Substitutions in an antibody Fv against an HPr domain-containing protein

The target is an HPr domain-containing protein from Eubacteriales: MYSTTIYIPDLATAKRFVEVAEKYPDITMSIKSDNLEIDPHSIMGVLSLDLNKRLTLETSDMVTDEFKKDLTPFMADPEA

The starting Fv, with its heavy chain (HC) and light chain (LC) each numbered sequentially: VH: EVQLVESGGGLVQPGGSLRLSCAASGFTSSNYAFHWVRQAPGKGLEWVAYINAGLSFTDYADSVKGRFTISADTSKNTAYLQMNSLRAEDTAVYYCSRVRLGRGGSVAFAYWGQGTLVTVSS VL: DIQMTQSPSSLSASVGDRVTITCRASQAIRTRLAWYQQKPGKAPKLLIYAASNLQSGVPSRFSGSGSGTDFTLTISSLQPEDFATYYCQSETLWGTFGQGTKVEIK

The predicted pose of the binder on its target:
């Protein structure tokens, strides 16, 4: 299982994140916020969350270095 | 009880304006999105607009971009659709809808209001 | 954009019949598909989400299956209250609805 913190501070970033998730349709992923858990392949779910918060991305399996590299744009805290 | 109530529909001439309201009650504070979905008489469903009320993020269908503006008042738990430059093809029942957020997956539009009819006719 | 094509556009059936409605996506969408029921003058009602999950309060005679591009809604034994129009929808960016399938009494 792979887990990391991500930030989705605006609509454009949300669309880009879902595009990245769509590159990996066979990876089981979830985004967790508070008691909610949603499938990041669904833009409707992502865009309904409190996007001011840190989000946790989890996968069920180990992931490739390519996948981790694709996540890099979403890992920087916008307040840092 | 979860409830969505639309209002503000009516008859308007082409080029006119209307403002629709969607009052939400019974929802948890963790669901921030409102949507408008419309249905022309005898036709299928068409998504129109979205807002994340907490961040004022918006998105629109191409068919209404530049003419419609979605907004929200979080203190009233209400979303609005300002419709300008109305055309005959905007004639439809307008539904307010929200996504159900749940464990293990995306959830489609689980919550719908009763709809409000907008008729654009000369 | 993803186009959703339903078939048939309409059908006639009797109470008790098994009814099958199909939906095809123009691109693979995994299981990101919803089914809705709509009766005349009423709002749509969500039946199935994520291709196969039954929404709370929906009778067990409704079921959904499929993944990728081909999806099916099945009503195992049609009831009088099931005469309605059924829509599929992709659960991608705000989704595209299918054109609908009207189920009528024979």
């Amino acid at each position: 299982m792979y887990s990391t913190t991500i930030y989705i501070p605006d609509l454009a970033t949300a669309k880009r994140f879902v595009e990245v998730a769509e590159k990996y349709p066979d990876i089981t992923m979830s985004i967790k916020s508070d008691n909610l858990e949603i499938d990041p392949h669904s833009i409707m779910g992502v865009l309904s969350l409190d996007l001011n918060k840190r989000l946790t991305l989890e996968t069920s399996d180990m992931v490739t270095d390519e996948f981790k590299k694709d996540l890099t744009p979403f890992m920087a805290d916008p307040e840092a | 009880e979860v409830q969505l109530v639309e209002s503000g529909g009516g008859l308007v001439q082409p080029g006119g304006s209307l403002r629709l309201s969607c009052a939400a009650s019974g929802f948890t504070s963790s669901n921030y999105a409102f949507h408008w979905v419309r249905q022309a008489p005898g036709k299928g469903l068409e998504w129109v607009a979205y807002i994340n009320a907490g961040l004022s993020f918006t998105d629109y269908a191409d068919s209404v971009k530049g003419r419609f503006t979605i907004s929200a008042d979080t203190s009233k738990n209400t979303a609005y659709l300002q419709m300008n430059s109305l055309r005959a093809e905007d004639t439809a029942v307008y539904y307010c809808s929200r996504v159900r957020l749940g464990r293990g997956g995306s959830v489609a539009f689980a919550y719908w209001g009763q709809g409000t009819l907008v008729t654009v006719s000369s | 954009d993803i186009q959703m094509t339903q078939s048939p556009s309409s059908l006639s059936a009797s109470v008790g019949d098994r009814v099958t409605i199909t939906c095809r996506a123009s691109q693979a969408i995994r299981t990101r598909l919803a089914w809705y029921q709509q009766k005349p003058g009423k709002a749509p009602k969500l039946l199935i989400y994520a291709a196969s999950n039954l929404q709370s309060g929906v009778p067990s005679r409704f079921s959904g299956s499929g993944s990728g591009t081909d999806f099916t809604l099945t009503i195992s034994s049609l009831q009088p209250e099931d005469f309605a129009t059924y829509y599929c929808q992709s659960e991608t960016l705000w989704g595209t609805f299918g054109q609908g399938t009207k189920v009528e009494i024979k």

All structures and binding effects described here come from computation, and none has been measured.

1. HC Leu101, in CDR-H3, rests against target Leu36 and Ser48. What does L101R do? Result: Predicted affinity is lower, and the starting design remains the reference, the best design so far. The mutant cannot be placed on the target with confidence, so its contacts are unknown. A charged side chain probably fits poorly beside the nonpolar Leu36.

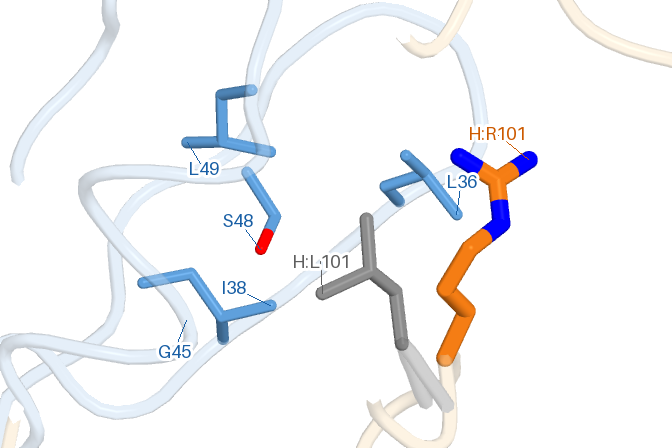
HC L101R overlaid on the reference pose near target Leu36 and Ser48, with the old side chain gray, the new one orange and target residues blue. Each close-up shows one of several predicted models, with close polar atoms joined by dashes; a bond that most other predictions lack is treated as absent in the text.

2. HC Ala33, in CDR-H1, touches target Ser48. How does the bulkier A33L fare? Result: The substitution is predicted to be harmful, and alanine stays. No reliable bound structure emerges, but a site that accommodates a methyl group may lack room for leucine.

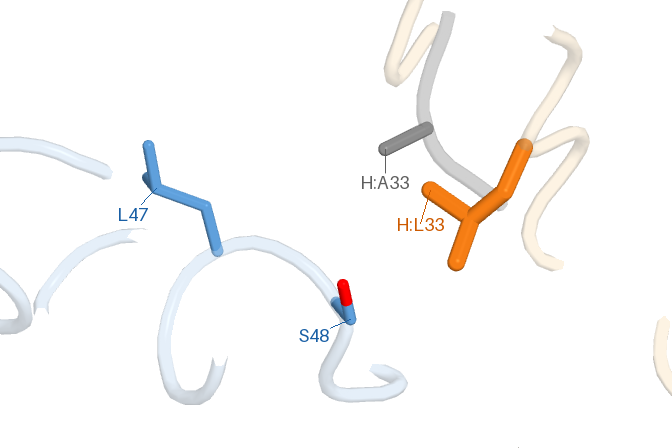
HC A33L beside target Leu47 and Ser48.

3. HC Leu55, in CDR-H2, lies against target loop residues Leu51 and Asn52. What follows from L55Q? Result: The modelled interaction gets stronger, and this mutant becomes the reference. Glutamine keeps the contact with Leu51 and trades the one with target Asn52 for a hydrogen bond to Asp50. An amide may suit this partly polar loop better than a hydrocarbon does.

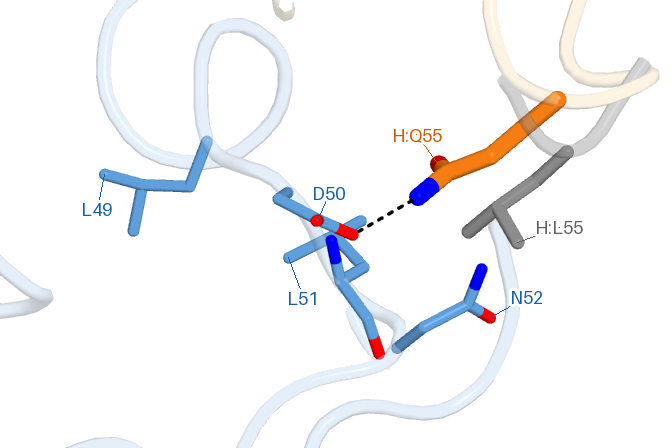
HC L55Q with target Asp50, Leu51 and Asn52.

4. LC Thr92, in CDR-L3, only grazes target His41, Ser42 and Ile43. What is the effect of T92S? Result: Predicted affinity is about the same, so the reference stands. Serine keeps the hydroxyl, lacks the methyl group and brushes only Ile43. The contacts it gives up are faint to begin with.

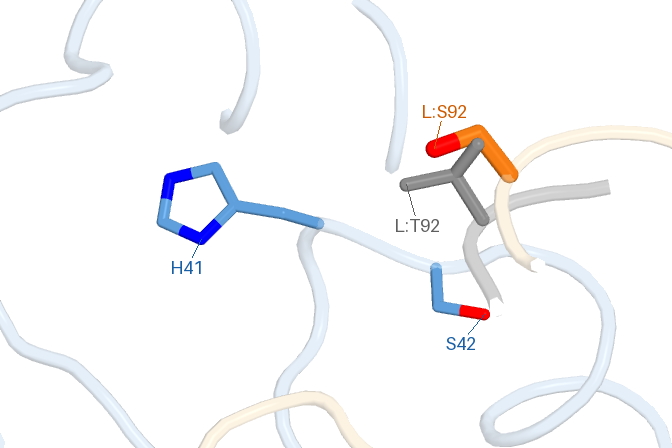
LC T92S near target His41 and Ser42.

5. In CDR-H2, HC Tyr50 lies against target Leu47 and hydrogen-bonds to its backbone, while HC Phe57 meets target Pro9, Asp10 and Leu51. What happens with Y50E and F57R together? Result: Predicted affinity is far lower, and both are dropped. The mutant has no dependable binding geometry. Replacing two aromatic rings with charges probably disrupts packing on a largely nonpolar surface, though the share of each substitution is unknown.

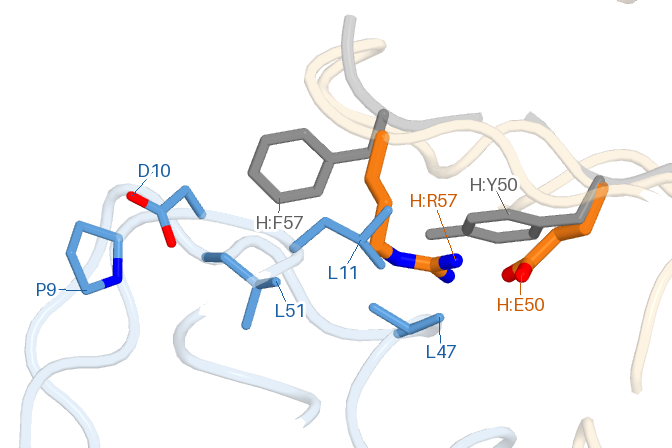
HC Y50E and F57R overlaid on the reference pose, with target Pro9, Asp10, Leu47 and Leu51.

6. LC Leu93 skims target Ile43 and Met44. What if L93G removes its side chain? Result: The substitution is predicted to be harmless, but brings no gain and is not kept. Glycine skims the same two residues, and elsewhere HC Val107 loses contact with target Gly45. The leucine side chain seems to contribute little.

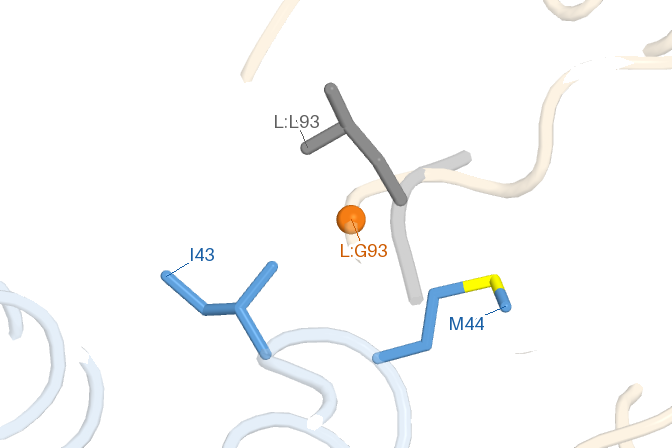
LC L93G next to target Ile43 and Met44.

7. In the current reference, HC Leu101 contacts Leu36 and Ile38 on a target strand. How does L101F compare? Result: The modelled interaction is essentially unchanged, and the reference keeps leucine. The ring holds both contacts and also reaches target Ser48 and Leu49. The site appears to accept a larger hydrophobic group, although the added contacts bring no clear predicted benefit here.

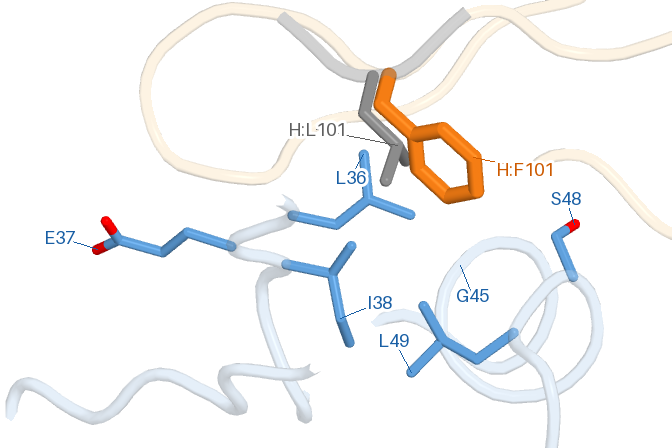
HC L101F among target Leu36, Ile38, Ser48 and Leu49.

8. Asparagine is close to leucine in size, but polar. What does HC L101N do? Result: The modelled interaction gets much weaker, and the mutant is set aside without a trustworthy bound structure. With leucine and phenylalanine accepted and arginine and asparagine disfavored, the patch around target Leu36 and Ile38 most likely needs a hydrophobic partner.

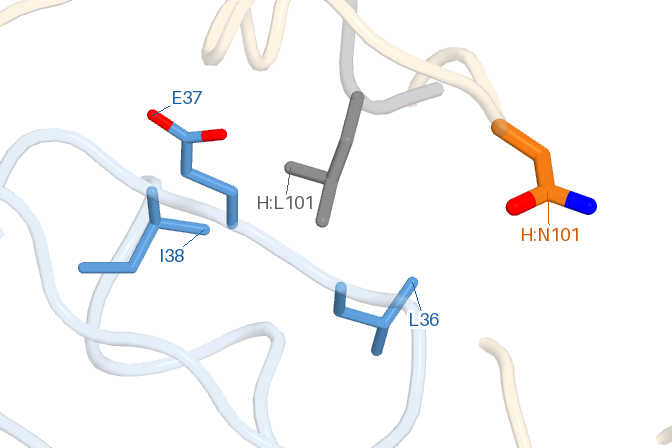
HC L101N overlaid on the reference pose beside target Leu36, Glu37 and Ile38.

9. HC Y50R offers target Leu47 a different hydrogen-bond donor. How does it fare? Result: The substitution is predicted to be very harmful, so tyrosine stays. The mutant's placement is too uncertain to assign contacts. A flexible, charged arginine presumably cannot copy tyrosine, which covers the leucine with a ring while holding a hydroxyl to its backbone.

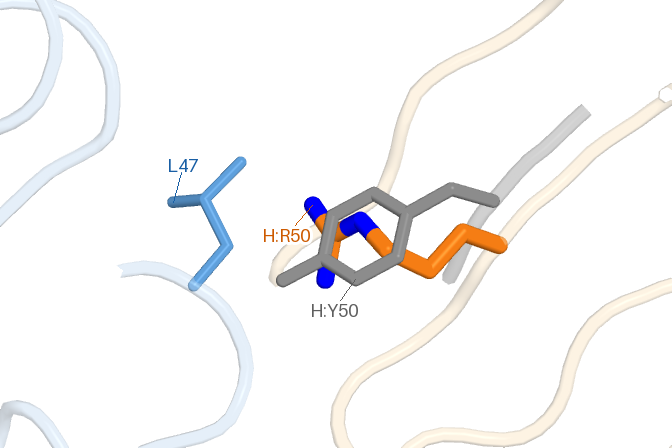
HC Y50R beside target Leu47.

10. LC Arg30, in CDR-L1, lightly touches target Pro25, Ile27 and His41, and LC Trp94, in CDR-L3, sits against target Met44 and Leu47. What comes of R30N with W94M? Result: Predicted affinity hardly moves, and neither is adopted. LC Asn30 hydrogen-bonds to the backbone of Pro25, while LC Met94 keeps Met44 but loses Leu47. A gain may offset a loss, or both changes may matter little.

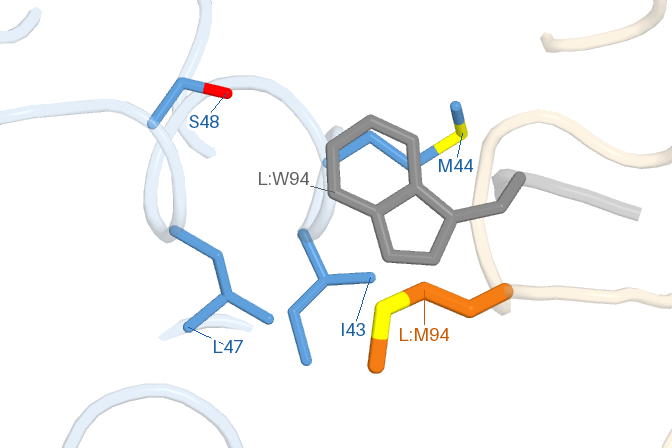
LC W94M with target Ile43, Met44, Leu47 and Ser48.

11. What happens when HC Y50N, facing target Leu47, is paired with LC T92R, near target His41 and Ser42? Result: Predicted affinity is much lower, and the reference is retained. No credible arrangement of the complex is found. Losing the tyrosine's ring and hydrogen bond is a plausible cause, given mutant 9, but the bulky new arginine could also contribute.

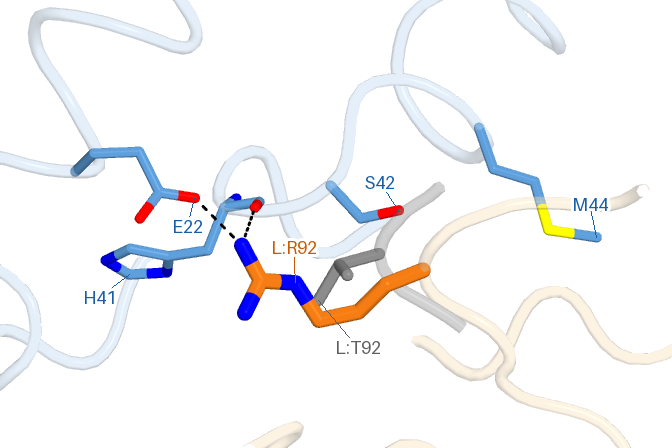
LC T92R near target Glu22, His41, Ser42 and Met44.

12. HC Gln55 hydrogen-bonds to target Asp50 and contacts Leu51. What if Q55N shortens it by one methylene? Result: Predicted affinity is higher, making this the new reference. Asparagine loses that hydrogen bond and only brushes target Leu51 and Asn52, so its own contacts do not explain the gain. Elsewhere, HC Ser30 gains a hydrogen bond to target Asp34, HC Tyr32 meets target Leu49, and the backbone of HC Gly54 hydrogen-bonds to target Asn52. The shorter side chain may let the surrounding loops settle more closely.

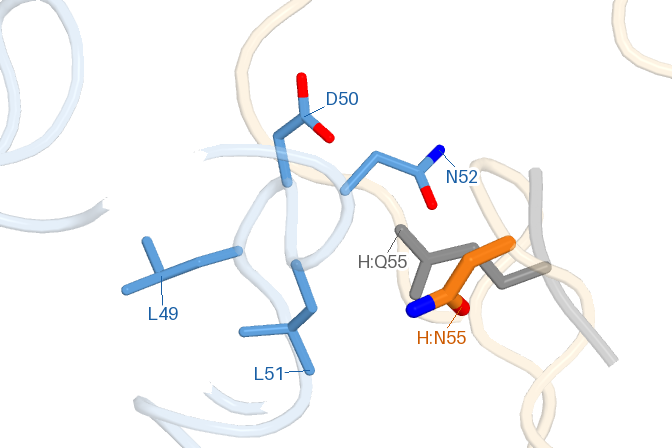
HC Q55N with target Asp50, Leu51 and Asn52.

13. HC Phe57 now touches target Pro9, Asp10, Leu11 and Leu51, and HC Leu101 touches target Leu36 and Ser48. What do F57L and L101F do together? Result: The pair is predicted to be helpful, and both enter the reference. HC Leu57 keeps only Asp10 and Leu11, whereas HC Phe101 spreads across Leu36, Ile38, Gly45, Ser48 and Leu49. The hydrogen bond from HC Ser30 to target Asp34 disappears. Fuller packing by the ring may help, but L101F alone is neutral in mutant 7, so the gain could depend on F57L, on the combination, or on having HC Asn55.

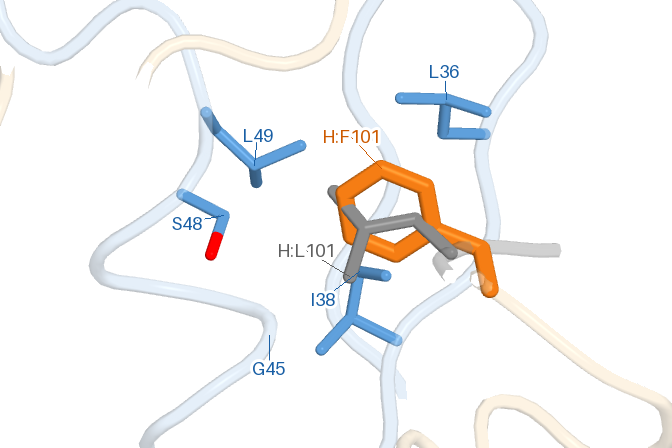
HC L101F among target Leu36, Ile38, Gly45, Ser48 and Leu49.

14. LC Arg32, in CDR-L1, forms a salt bridge with target Asp39, hydrogen-bonds to His41 and leans on His41 and Ser42. LC Thr92 shares a backbone hydrogen bond with target Ile43. What is the effect of R32K with T92S? Result: The modelled interaction gets stronger, and both are carried forward. Lysine keeps the salt bridge and lies against Asp39, releasing His41 and Ser42, while serine only grazes His41 and Ile43. LC Leu93 loses its packing on target Ile43, but LC Arg30 now rests on target His41, and LC Glu91 gains a backbone hydrogen bond with target Met44. The smaller side chains may allow these loops to reseat. T92S alone is neutral in an earlier reference, but R32K is never isolated, so the credit stays with the pair.

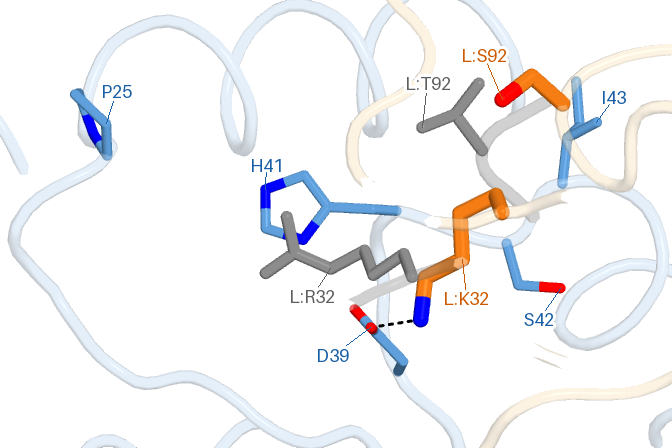
LC R32K and T92S with target Asp39, His41, Ser42 and Ile43.

15. With serine now its neighbor, how does LC L93G behave? Result: Predicted affinity is again about level, and leucine stays. Either residue makes only glancing contact with target Ile43 and Met44. The backbone bond between LC Glu91 and target Met44 is lost, which suggests that it does not by itself account for the gain in mutant 14.

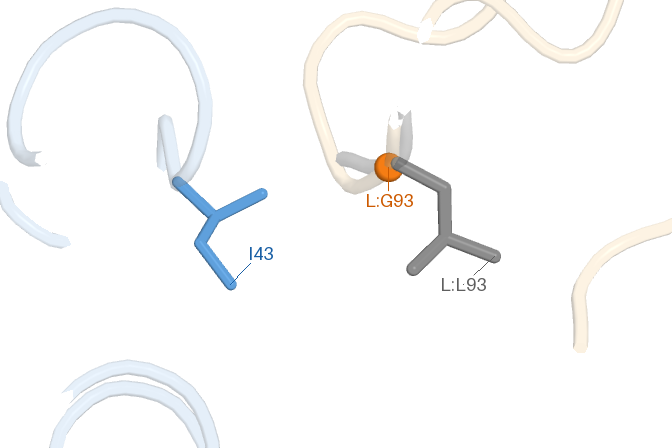
LC L93G beside target Ile43.

16. In this reference, HC Asn55 hydrogen-bonds to the backbone of target Pro9. What happens when N55Q restores glutamine? Result: The reversal is predicted to be very harmful and is not kept. Glutamine leaves Pro9 and lies against target Leu51 and Asn52. HC Asn52 loses its contact with target Leu51, and LC Glu91 loses its backbone bond with target Met44. As in mutant 12, the shorter amide seems to fit better, perhaps because the longer one crowds its neighbors.

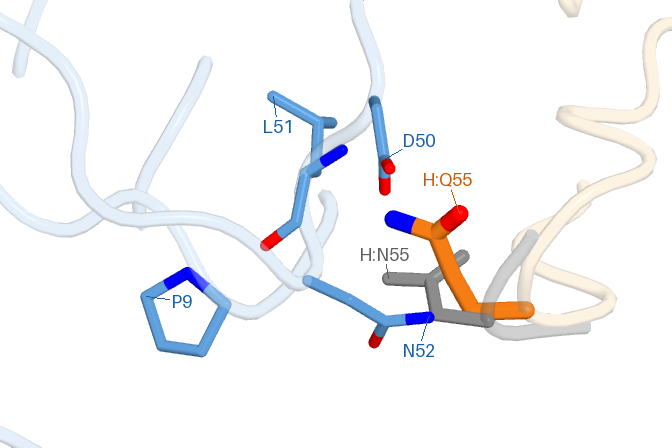
HC N55Q with target Pro9, Asp50, Leu51 and Asn52.

17. What does HC N55Q do in combination with LC L93G? Result: The modelled interaction gets far weaker, leaving the reference unchanged. HC Gln55 gives up target Pro9, hydrogen-bonds to Asp50 and contacts Leu51, while LC Gly93 still skims target Ile43 and Met44. HC Asp59 gains a salt bridge with target Lys15. However, HC Tyr32 loses its backbone bond with target Ser48 and its contact with Leu49, and HC Asn52 again parts from target Leu51. Mutants 15 and 16 point to N55Q as the cause, and the new polar contacts apparently do not compensate.

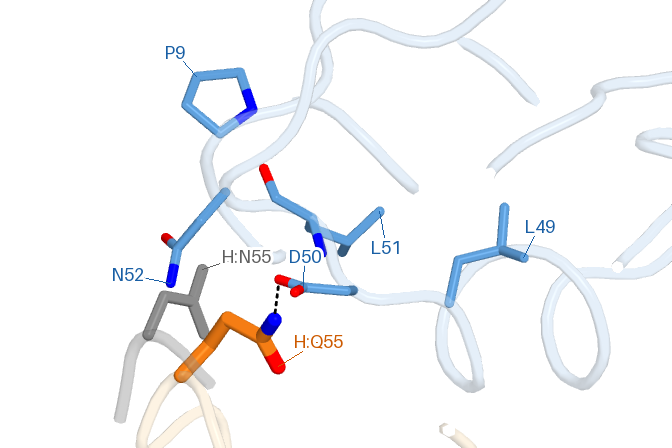
HC N55Q with target Pro9, Leu49, Asp50 and Leu51.

The best design overall is mutant 14, which differs from the start by HC L55N, F57L and L101F and LC R32K and T92S. Its predicted affinity is far higher than that of the starting Fv, and its interface is modelled with moderate confidence.

Its sequence is: VH: EVQLVESGGGLVQPGGSLRLSCAASGFTSSNYAFHWVRQAPGKGLEWVAYINAGNSLTDYADSVKGRFTISADTSKNTAYLQMNSLRAEDTAVYYCSRVRFGRGGSVAFAYWGQGTLVTVSS VL: DIQMTQSPSSLSASVGDRVTITCRASQAIRTKLAWYQQKPGKAPKLLIYAASNLQSGVPSRFSGSGSGTDFTLTISSLQPEDFATYYCQSESLWGTFGQGTKVEIK

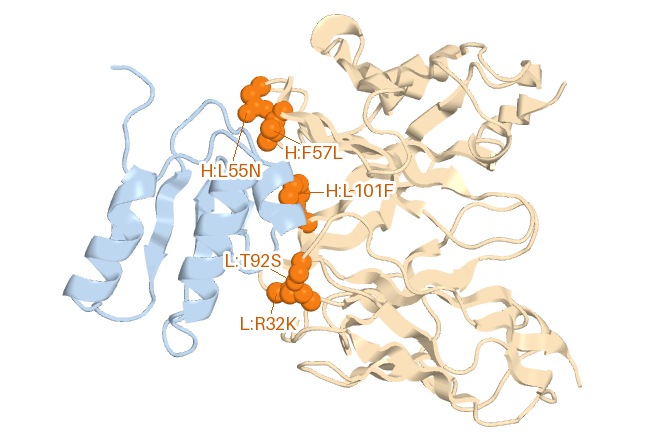
The final complex, with the target pale blue, the binder pale orange and the side chains that differ from the start as orange spheres.

The predictions favor a binder that covers the target's helical stretch around Met44, Leu47 and Ser48 with nonpolar and aromatic groups. HC Tyr50 supplies both a ring and a hydrogen bond at Leu47, and HC position 33 does better as alanine than as leucine beside Ser48. HC Val107, HC Phe109 and LC Trp94 surround Met44. HC position 101 calls for a hydrophobic side chain, leucine or phenylalanine, against target Leu36 and Ile38.

Around this core, the predictions favor a short amide at HC position 55, near target Pro9, and leucine at HC position 57 when paired with HC Phe101. They also favor lysine at LC position 32, facing target Asp39, together with LC Ser92, while LC position 93 can do without a side chain. They argue against charged or small polar replacements for HC Tyr50, polar or charged residues at HC position 101, added bulk at HC position 33, and lengthening HC Asn55 to glutamine.